Biochemist: The target is the PolC-type DNA polymerase III of Mucispirillum, possibly a single domain of it: MRNTPFNQLTYTVIDTETTGYSPKYAKMVEIAAVKIYPDYQIDYNDTFSALINPEIDIPYNAYKIHRISNEMVQDKPLIHEVLPSFLSFASKSIIVGHNINFDMRFIEYEAACCLLELPFSCSIDTLKIAKKAVPGLSAYKLDNLINYFNINISLPENDRHRALFDAVNTAIILTECFKILEKQGICNISHL

The starting minibinder is: MSKNKSYKEELKIRDQEIDDFEFKVAKYVEDEFDDDFDDEDTFELFDLLDEILHIIRQELKKQ

A model of the two together, with the target as the first chain:
């Protein structure tokens, strides 16, 4: 893996929505993922998306960000019911996200509570990759990078689940950043 | 605010005030640390903040 070129690896790009910032007291309410296969092939039909019942009221400030209401999640599966399927989806791949350690803290906490092992070989943070590939931008938030790369996607599903939309955009940003790094001679994860 | 509130409604209002405070702190941290929100020190700060707020909520319920 260390000497394998970026374009020969498989990635699972994730995004989550939560009720807050610390996994001890906050809960996930949505998790989504999309696969990137070798040669940067994003498979829009190979996705994971689930709303999750957090078993707590969703704070209004969290709702304002992601628009997931108590009513949307009250009849959805619990995290221990969702997590095994997500981990199976992400198995034998590199986990990717924008500010990935935020998402990974929640996933790691819940996996430990469920006595589940994480199948990830390593993780990549698209924020850090973008700073390396495209230095000197004023901001590296997801929306800024979407505008910078002029990304315009339309998912066929209902847009009420923001996490999948963000995961797909993050996947596209990763592939664009890797193409830039390749032109600079940076082709392997060991060179990051 | 003059209302006939239940004990449950008072607890919900206090929980919302604590959530609003946490949100203000989080926004301040995001603005001060640019886009590098998920570093180790930031996570430790938020973990400590949430623990303190949890203790505060528990003490308020005793009253």
């Amino acid at each position: 893996m260390r000497n394998t070129p970026f374009n020969q690896l498989t990635y699972t790009v994730i995004d989550t929505e939560t009720t807050g910032y610390s996994p001890k007291y906050a809960k996930m309410v949505e998790i989504a993922a999309v696969k990137i296969y070798p040669d940067y092939q994003i498979d829009y039909n190979d996705t994971f998306s689930a709303l999750i019942n957090p078993e707590i009221d969703i704070p209004y400030n969290a709702y304002k960000i992601h628009r997931i209401s108590n009513e949307m999640v009250q009849d959805k599966p619990l995290i221990h019911e969702v997590l095994p399927s997500f981990l199976s989806f992400a198995s034998k791949s590199i986990i990717v996200g924008h500010n990935i350690n935020f998402d990974m803290r929640f996933i790691e906490y819940e996996a430990a509570c469920c006595l589940l092992e994480l199948p990830f070989s390593c993780s990549i943070d698209t924020l850090k990759i973008a700073k390396k590939a495209v230095p000197g931008l004023s901001a590296y938030k997801l929306d800024n990078l979407i505008n910078y790369f002029n990304i315009n996607i339309s998912l066929p599903e209902n847009d009420r689940h923001r996490a999948l939309f963000d995961a797909v955009n993050t996947a596209i940003i990763l592939t664009e950043c890797f193409k830039i790094l390749e032109k600079q001679g940076i082709c392997n994860i060991s060179h990051l | 605010m003059s209302k006939n509130k239940s004990y449950k409604e008072e607890l919900k209002i206090r929980d919302q005030e604590i959530d609003d405070f946490e949100f203000k702190v989080a926004k301040y941290v995001e603005d001060e640390f640019d886009d590098d929100f998920d570093d180790e020190d930031t996570f430790e700060l938020f973990d400590l903040l949430d623990e303190i707020l949890h203790i505060i909520r528990q003490e308020l319920k005793k009253q």

Structural biologist: Nothing here is measured; all structures and effects on binding are computed predictions.

Biochemist: What does F46L do to the binder?

Structural biologist: Predicted binding is unchanged. Phe46, in the third helix, packs against the target's Tyr21, which the smaller leucine only grazes. Binder Phe37 and Asp50 also lose their packing on target Phe102 and Tyr25, respectively. We keep the starting design as the parent.

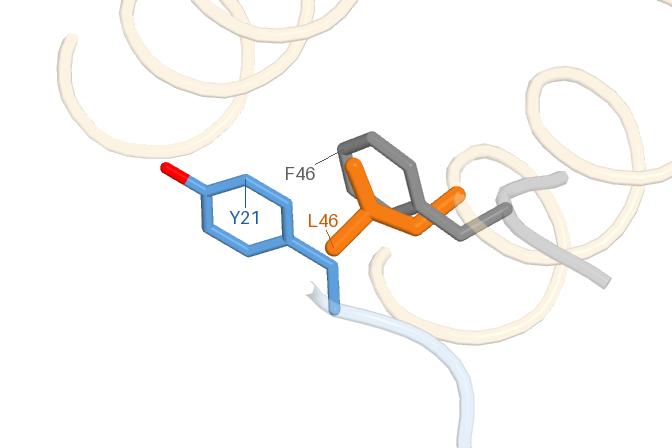
F46L beside target Tyr21, with the old side chain gray, the new one orange and target residues blue. In every panel, a dashed line is a polar contact in that particular model; the text follows the consensus of the predictions, so the two can differ.

Biochemist: And F46K+D50L?

Structural biologist: That variant is predicted to bind more weakly, with no reliable placement on the target. In the parent, Phe46 rests on Tyr21, and Asp50 on the target's Ser22 and Tyr25. Either replacing a ring with a charge or removing a carboxylate could be responsible.

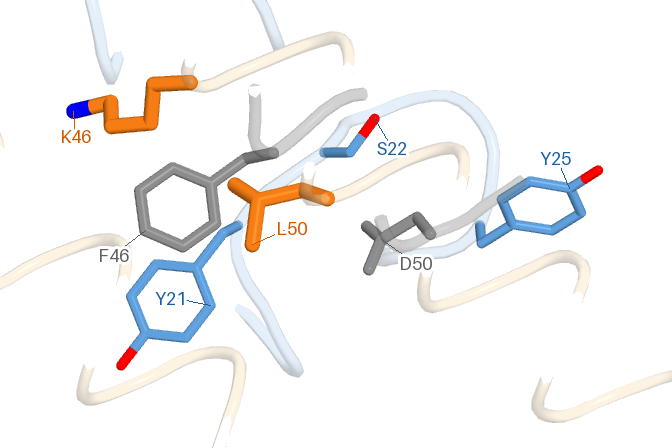
F46K+D50L overlaid on the parent's pose, with target Tyr21, Ser22 and Tyr25.

Biochemist: What about Q16L, in the first helix?

Structural biologist: It performs like the parent in silico and isn't kept. Gln16 brushes target Tyr60 and Asn61, while leucine finds no lasting partner. The binder shifts: its Asp19 and Asp20 lose hydrogen bonds to Asn61, and its Glu51 loses a salt bridge to Lys24. New packing, including binder Phe23 on Lys64 and Phe46 on Phe102, may compensate.

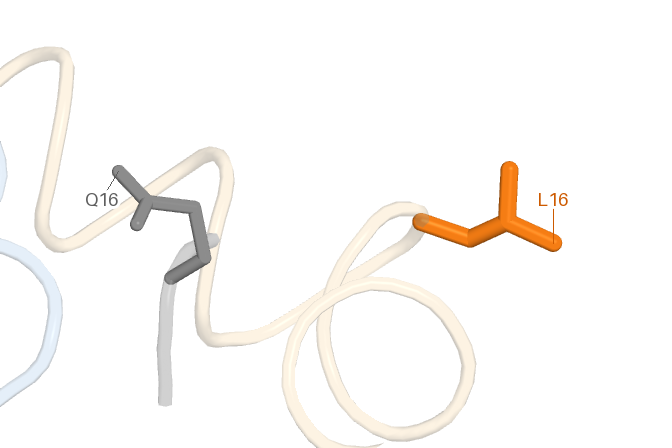
Q16L with the parent overlaid on the variant's pose, and no target residue near enough to draw.

Biochemist: How does E51V fare?

Structural biologist: Predicted binding is reduced. Glu51, in the third helix, pairs with target Lys24, and both packs against and hydrogen-bonds to Tyr25. The variant has no dependable pose, but short, branched valine probably cannot replace that reach, and it favors helices less.

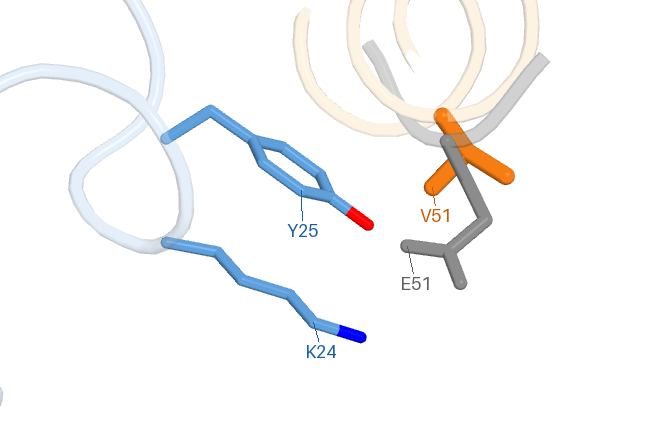
E51V with target Lys24 and Tyr25.

Biochemist: And D35W+E51W?

Structural biologist: Predicted binding stays about level, so the parent stands. Asp35, in the second helix, packs on target Tyr140 and hydrogen-bonds to its backbone; Trp35 holds no consistent contact. Trp51 gives up the polar interactions but still packs on Tyr25. The pose moves, trading the Asn61 hydrogen bonds for contacts elsewhere. The Lys24 salt bridge seems dispensable in this combination.

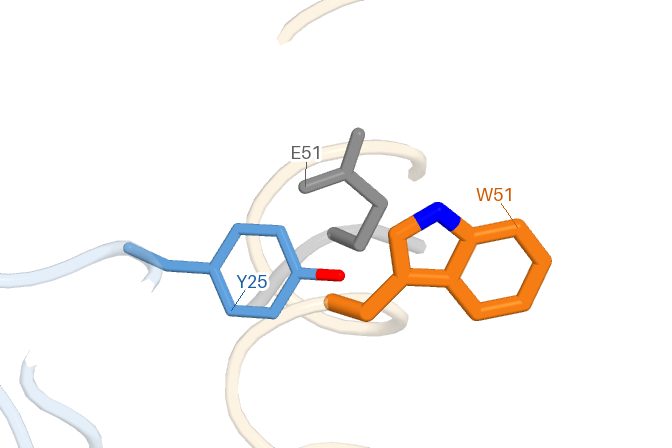
E51W with target Tyr25, the parent overlaid on the variant's pose.

Biochemist: What happens with E51I?

Structural biologist: It underperforms in silico, and its position on the target is uncertain. Like valine, isoleucine branches close to the backbone and lacks glutamate's polar tip. Taken with the tryptophan variant, this suggests that position 51 needs to reach Tyr25, and that hydrophobicity alone is insufficient.

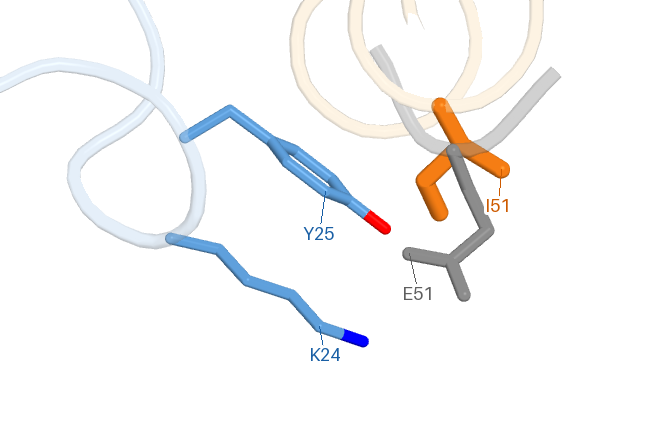
E51I with target Lys24 and Tyr25.

Biochemist: What about D35K+F46R?

Structural biologist: The pair is predicted to impair binding, and no convincing complex emerges. Positive charges replace the aspartate at target Tyr140 and the ring at Tyr21. Lys35 might be repelled by the target's nearby Lys141, but I can't separate the two mutations.

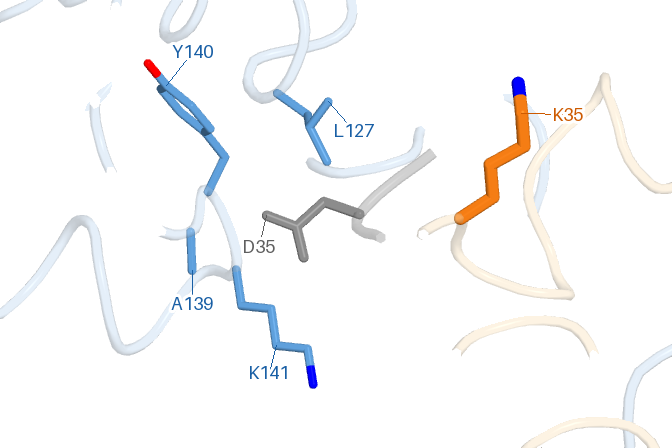
D35K overlaid on the parent's pose, with target Leu127, Ala139, Tyr140 and Lys141.

Biochemist: And F43M+D47S, both in the third helix?

Structural biologist: This variant is predicted to bind more weakly and has no trustworthy pose. Phe43 lies against target Asn101, Phe102 and Arg105, while Asp47 hydrogen-bonds to Ser22 and forms a salt bridge with Arg105. Methionine lacks the flat ring and serine the charge, so either loss may matter.

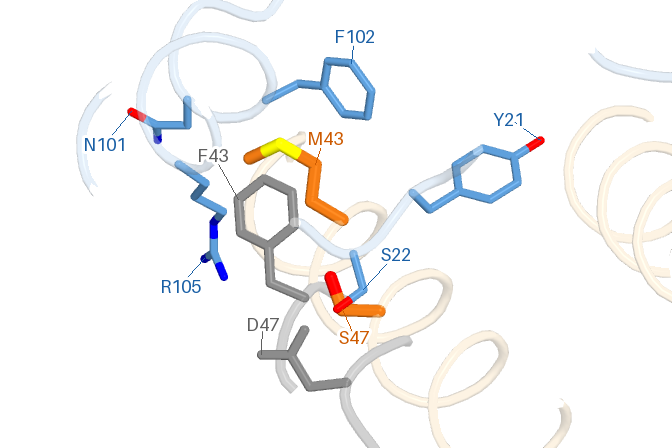
F43M+D47S with target Tyr21, Ser22, Asn101, Phe102 and Arg105.

Biochemist: How about D19L+A26F, in the first helix?

Structural biologist: There is no real change in predicted binding, and neither mutation is kept. Leu19 retains the packing on target Pro59 but loses aspartate's hydrogen bond to Asn61. Phe26 packs on Tyr21, as alanine already does, and binder Asp20 moves toward the Tyr60 and Asn61 backbone. The added hydrophobic bulk brings no apparent net gain.

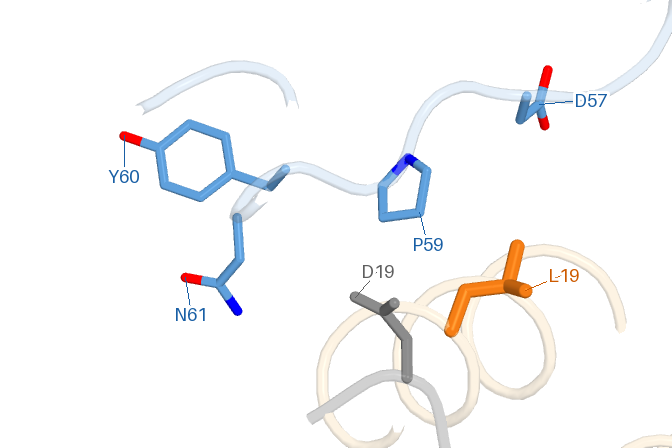
D19L with target Asp57, Pro59, Tyr60 and Asn61.

Biochemist: What does D34P do?

Structural biologist: It is predicted to improve binding and becomes the parent. Neither residue at this second-helix position keeps a contact with the target. However, binder Asp38 gains a hydrogen bond to the backbone of target Phe102, while Phe37 loses its packing on that residue. Proline restricts the backbone, so it may help position Asp38.

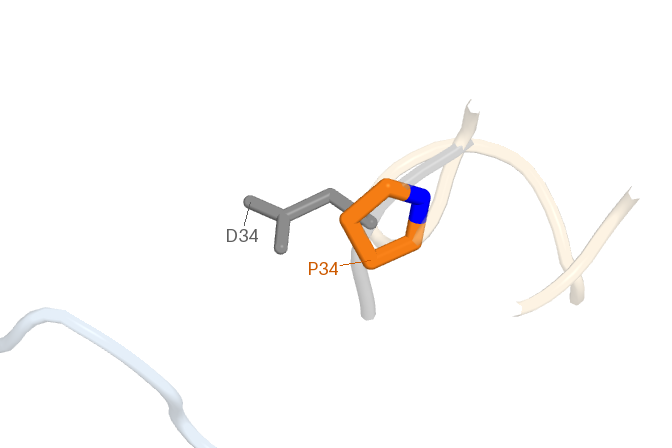
D34P, with no target residue near enough to draw.

Biochemist: And D19E on that parent?

Structural biologist: It is predicted to bind much more tightly, and we carry it forward. Glu19 keeps the Pro59 packing and a hydrogen bond to Asn61, though it drops aspartate's packing on Asn61 and bond to its backbone. Binder Phe23 gains packing on target Tyr21 and Ala62, and Phe37 on Asn99. The longer side chain may let those rings settle while preserving the polar link.

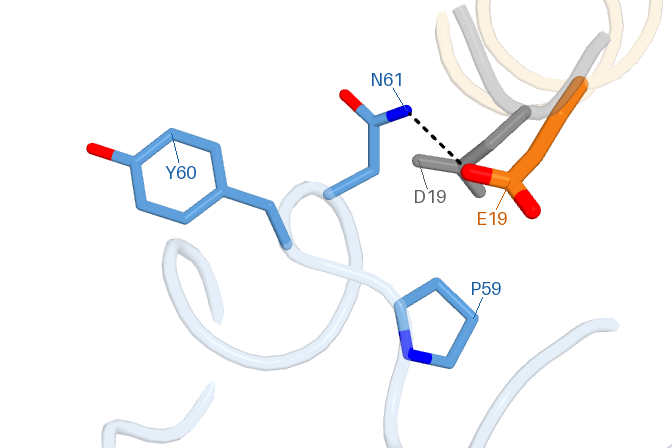
D19E with target Pro59, Tyr60 and Asn61.

Biochemist: What about D38S?

Structural biologist: Predicted binding is sharply reduced. Asp38, in the second helix, packs on target Asn99 and Asn101 and hydrogen-bonds to the backbone of Ile100, Asn101 and Phe102. Serine engages only Asn99, and binder Phe37 loses its packing there. A carboxylate suits a cluster of backbone NH groups, which probably outweighs any repulsion from the target's nearby Asp125.

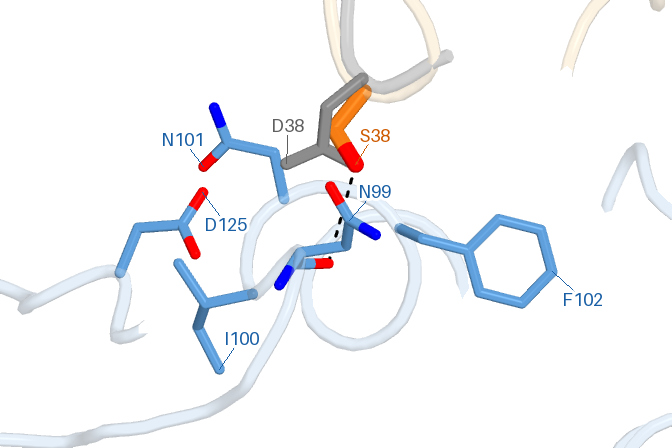
D38S with target Asn99, Ile100, Asn101, Phe102 and Asp125.

Biochemist: How does F46L behave in the current parent?

Structural biologist: Here it underperforms badly in silico, leaving no credible pose. The ring against Tyr21 is removed just as before, and the contacts don't explain the different result. Perhaps this parent's fit depends more on it; tolerance in one background need not transfer to another.

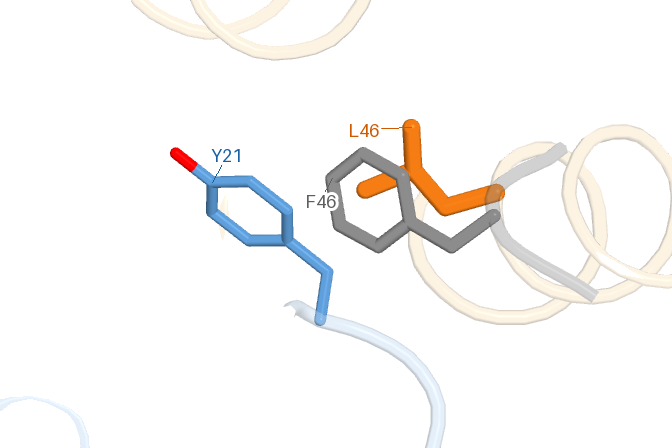
F46L with target Tyr21.

Biochemist: And D47A?

Structural biologist: It is predicted to bind far more weakly, with no reliable docking. Alanine can make neither the hydrogen bond to target Ser22 nor the salt bridge to Arg105. This single mutation points to a need for the carboxylate, consistent with the earlier variant carrying serine here.

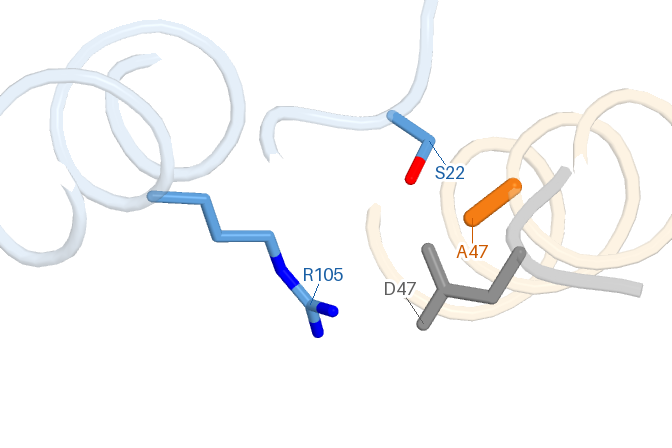
D47A with target Ser22 and Arg105.

Biochemist: What about D20S+F46L?

Structural biologist: Predicted binding falls steeply, and the pose is unresolved. The pair shortens the side chain that hydrogen-bonds to target Asn61 and removes the ring from Tyr21. Since F46L alone is enough for a large drop, this tells us little about Asp20.

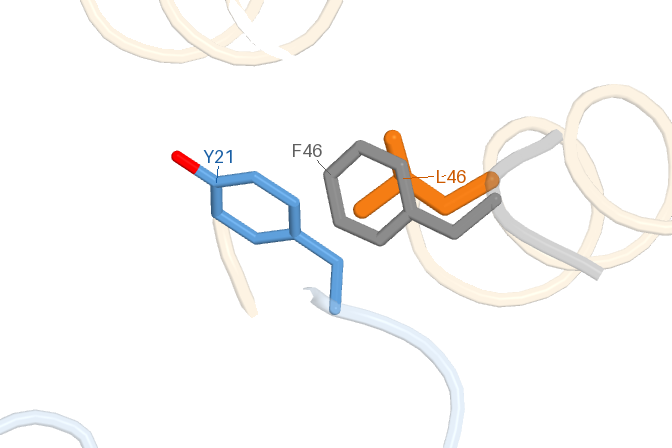
The F46L mutation of D20S+F46L, with target Tyr21.

Biochemist: How does K12R+D50E do?

Structural biologist: It outperforms the parent in silico and replaces it. Position 12, in the first helix, has no persistent target contact with either residue. Glu50 keeps the packing on Ser22 and Tyr25, adds Tyr21, and hydrogen-bonds to the backbone of Tyr21 and Ser22. Its extra reach is a plausible explanation, although neither mutation is tested alone.

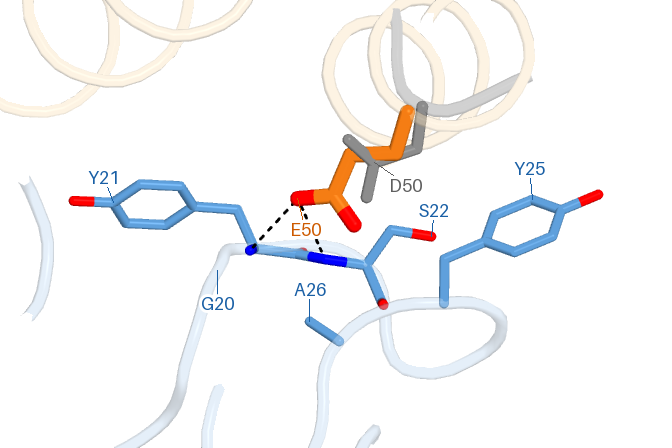
D50E with target Gly20, Tyr21, Ser22, Tyr25 and Ala26.

Biochemist: And K27I+D31W, in the first helix?

Structural biologist: That combination is predicted to impair binding severely. Ile27 removes a positive charge near target Lys141 but makes no stable contact. Trp31 only skims Lys141, where Asp31 forms a salt bridge. Binder Glu19 also loses its hydrogen bond to Asn61, and Phe23 its packing on Tyr21 and Ala62. The lost salt bridge may be the cause, but it isn't isolated.

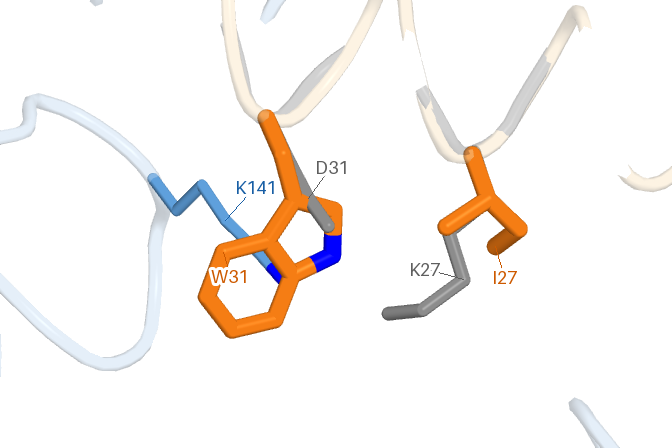
K27I+D31W with target Lys141.

Biochemist: Which design is best overall?

Structural biologist: The one carrying K12R+D19E+D34P+D50E, with a confidently modelled interface and much tighter predicted binding than the start: MSKNKSYKEELRIRDQEIEDFEFKVAKYVEDEFPDDFDDEDTFELFDLLEEILHIIRQELKKQ

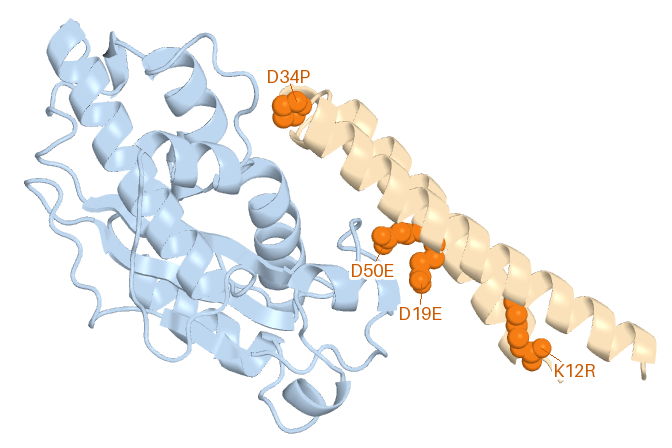
The final complex, with the target pale blue, the binder pale orange and the side chains that differ from the start as orange spheres.

Biochemist: What does this target want from a binder?

Structural biologist: The predictions favor aromatic packing with well-placed carboxylates. Binder Phe23, Phe37 and Phe46 gather around target Tyr21, and Phe43 lies against Phe102 and Arg105. Of those rings, only Phe46 is changed alone, and the improved design appears to need it.

Among the acids, the clearest preferences are Glu19 at Asn61, Asp38 at the Ile100 to Phe102 backbone, and Asp47 at Ser22 and Arg105. Glu50 at the Tyr21 loop and Asp31 at Lys141 have support only from paired mutations. Position 51 seems to need enough reach for Tyr25, and proline is favored at 34, away from direct contact.

The predictions argue against shrinking Asp38, Asp47 or Phe46, and against valine or isoleucine at 51. Variants with a positive charge at 46 also fare poorly, though always with a second mutation, and no variant that swaps an interface acid for a bulky hydrophobic residue improves predicted binding.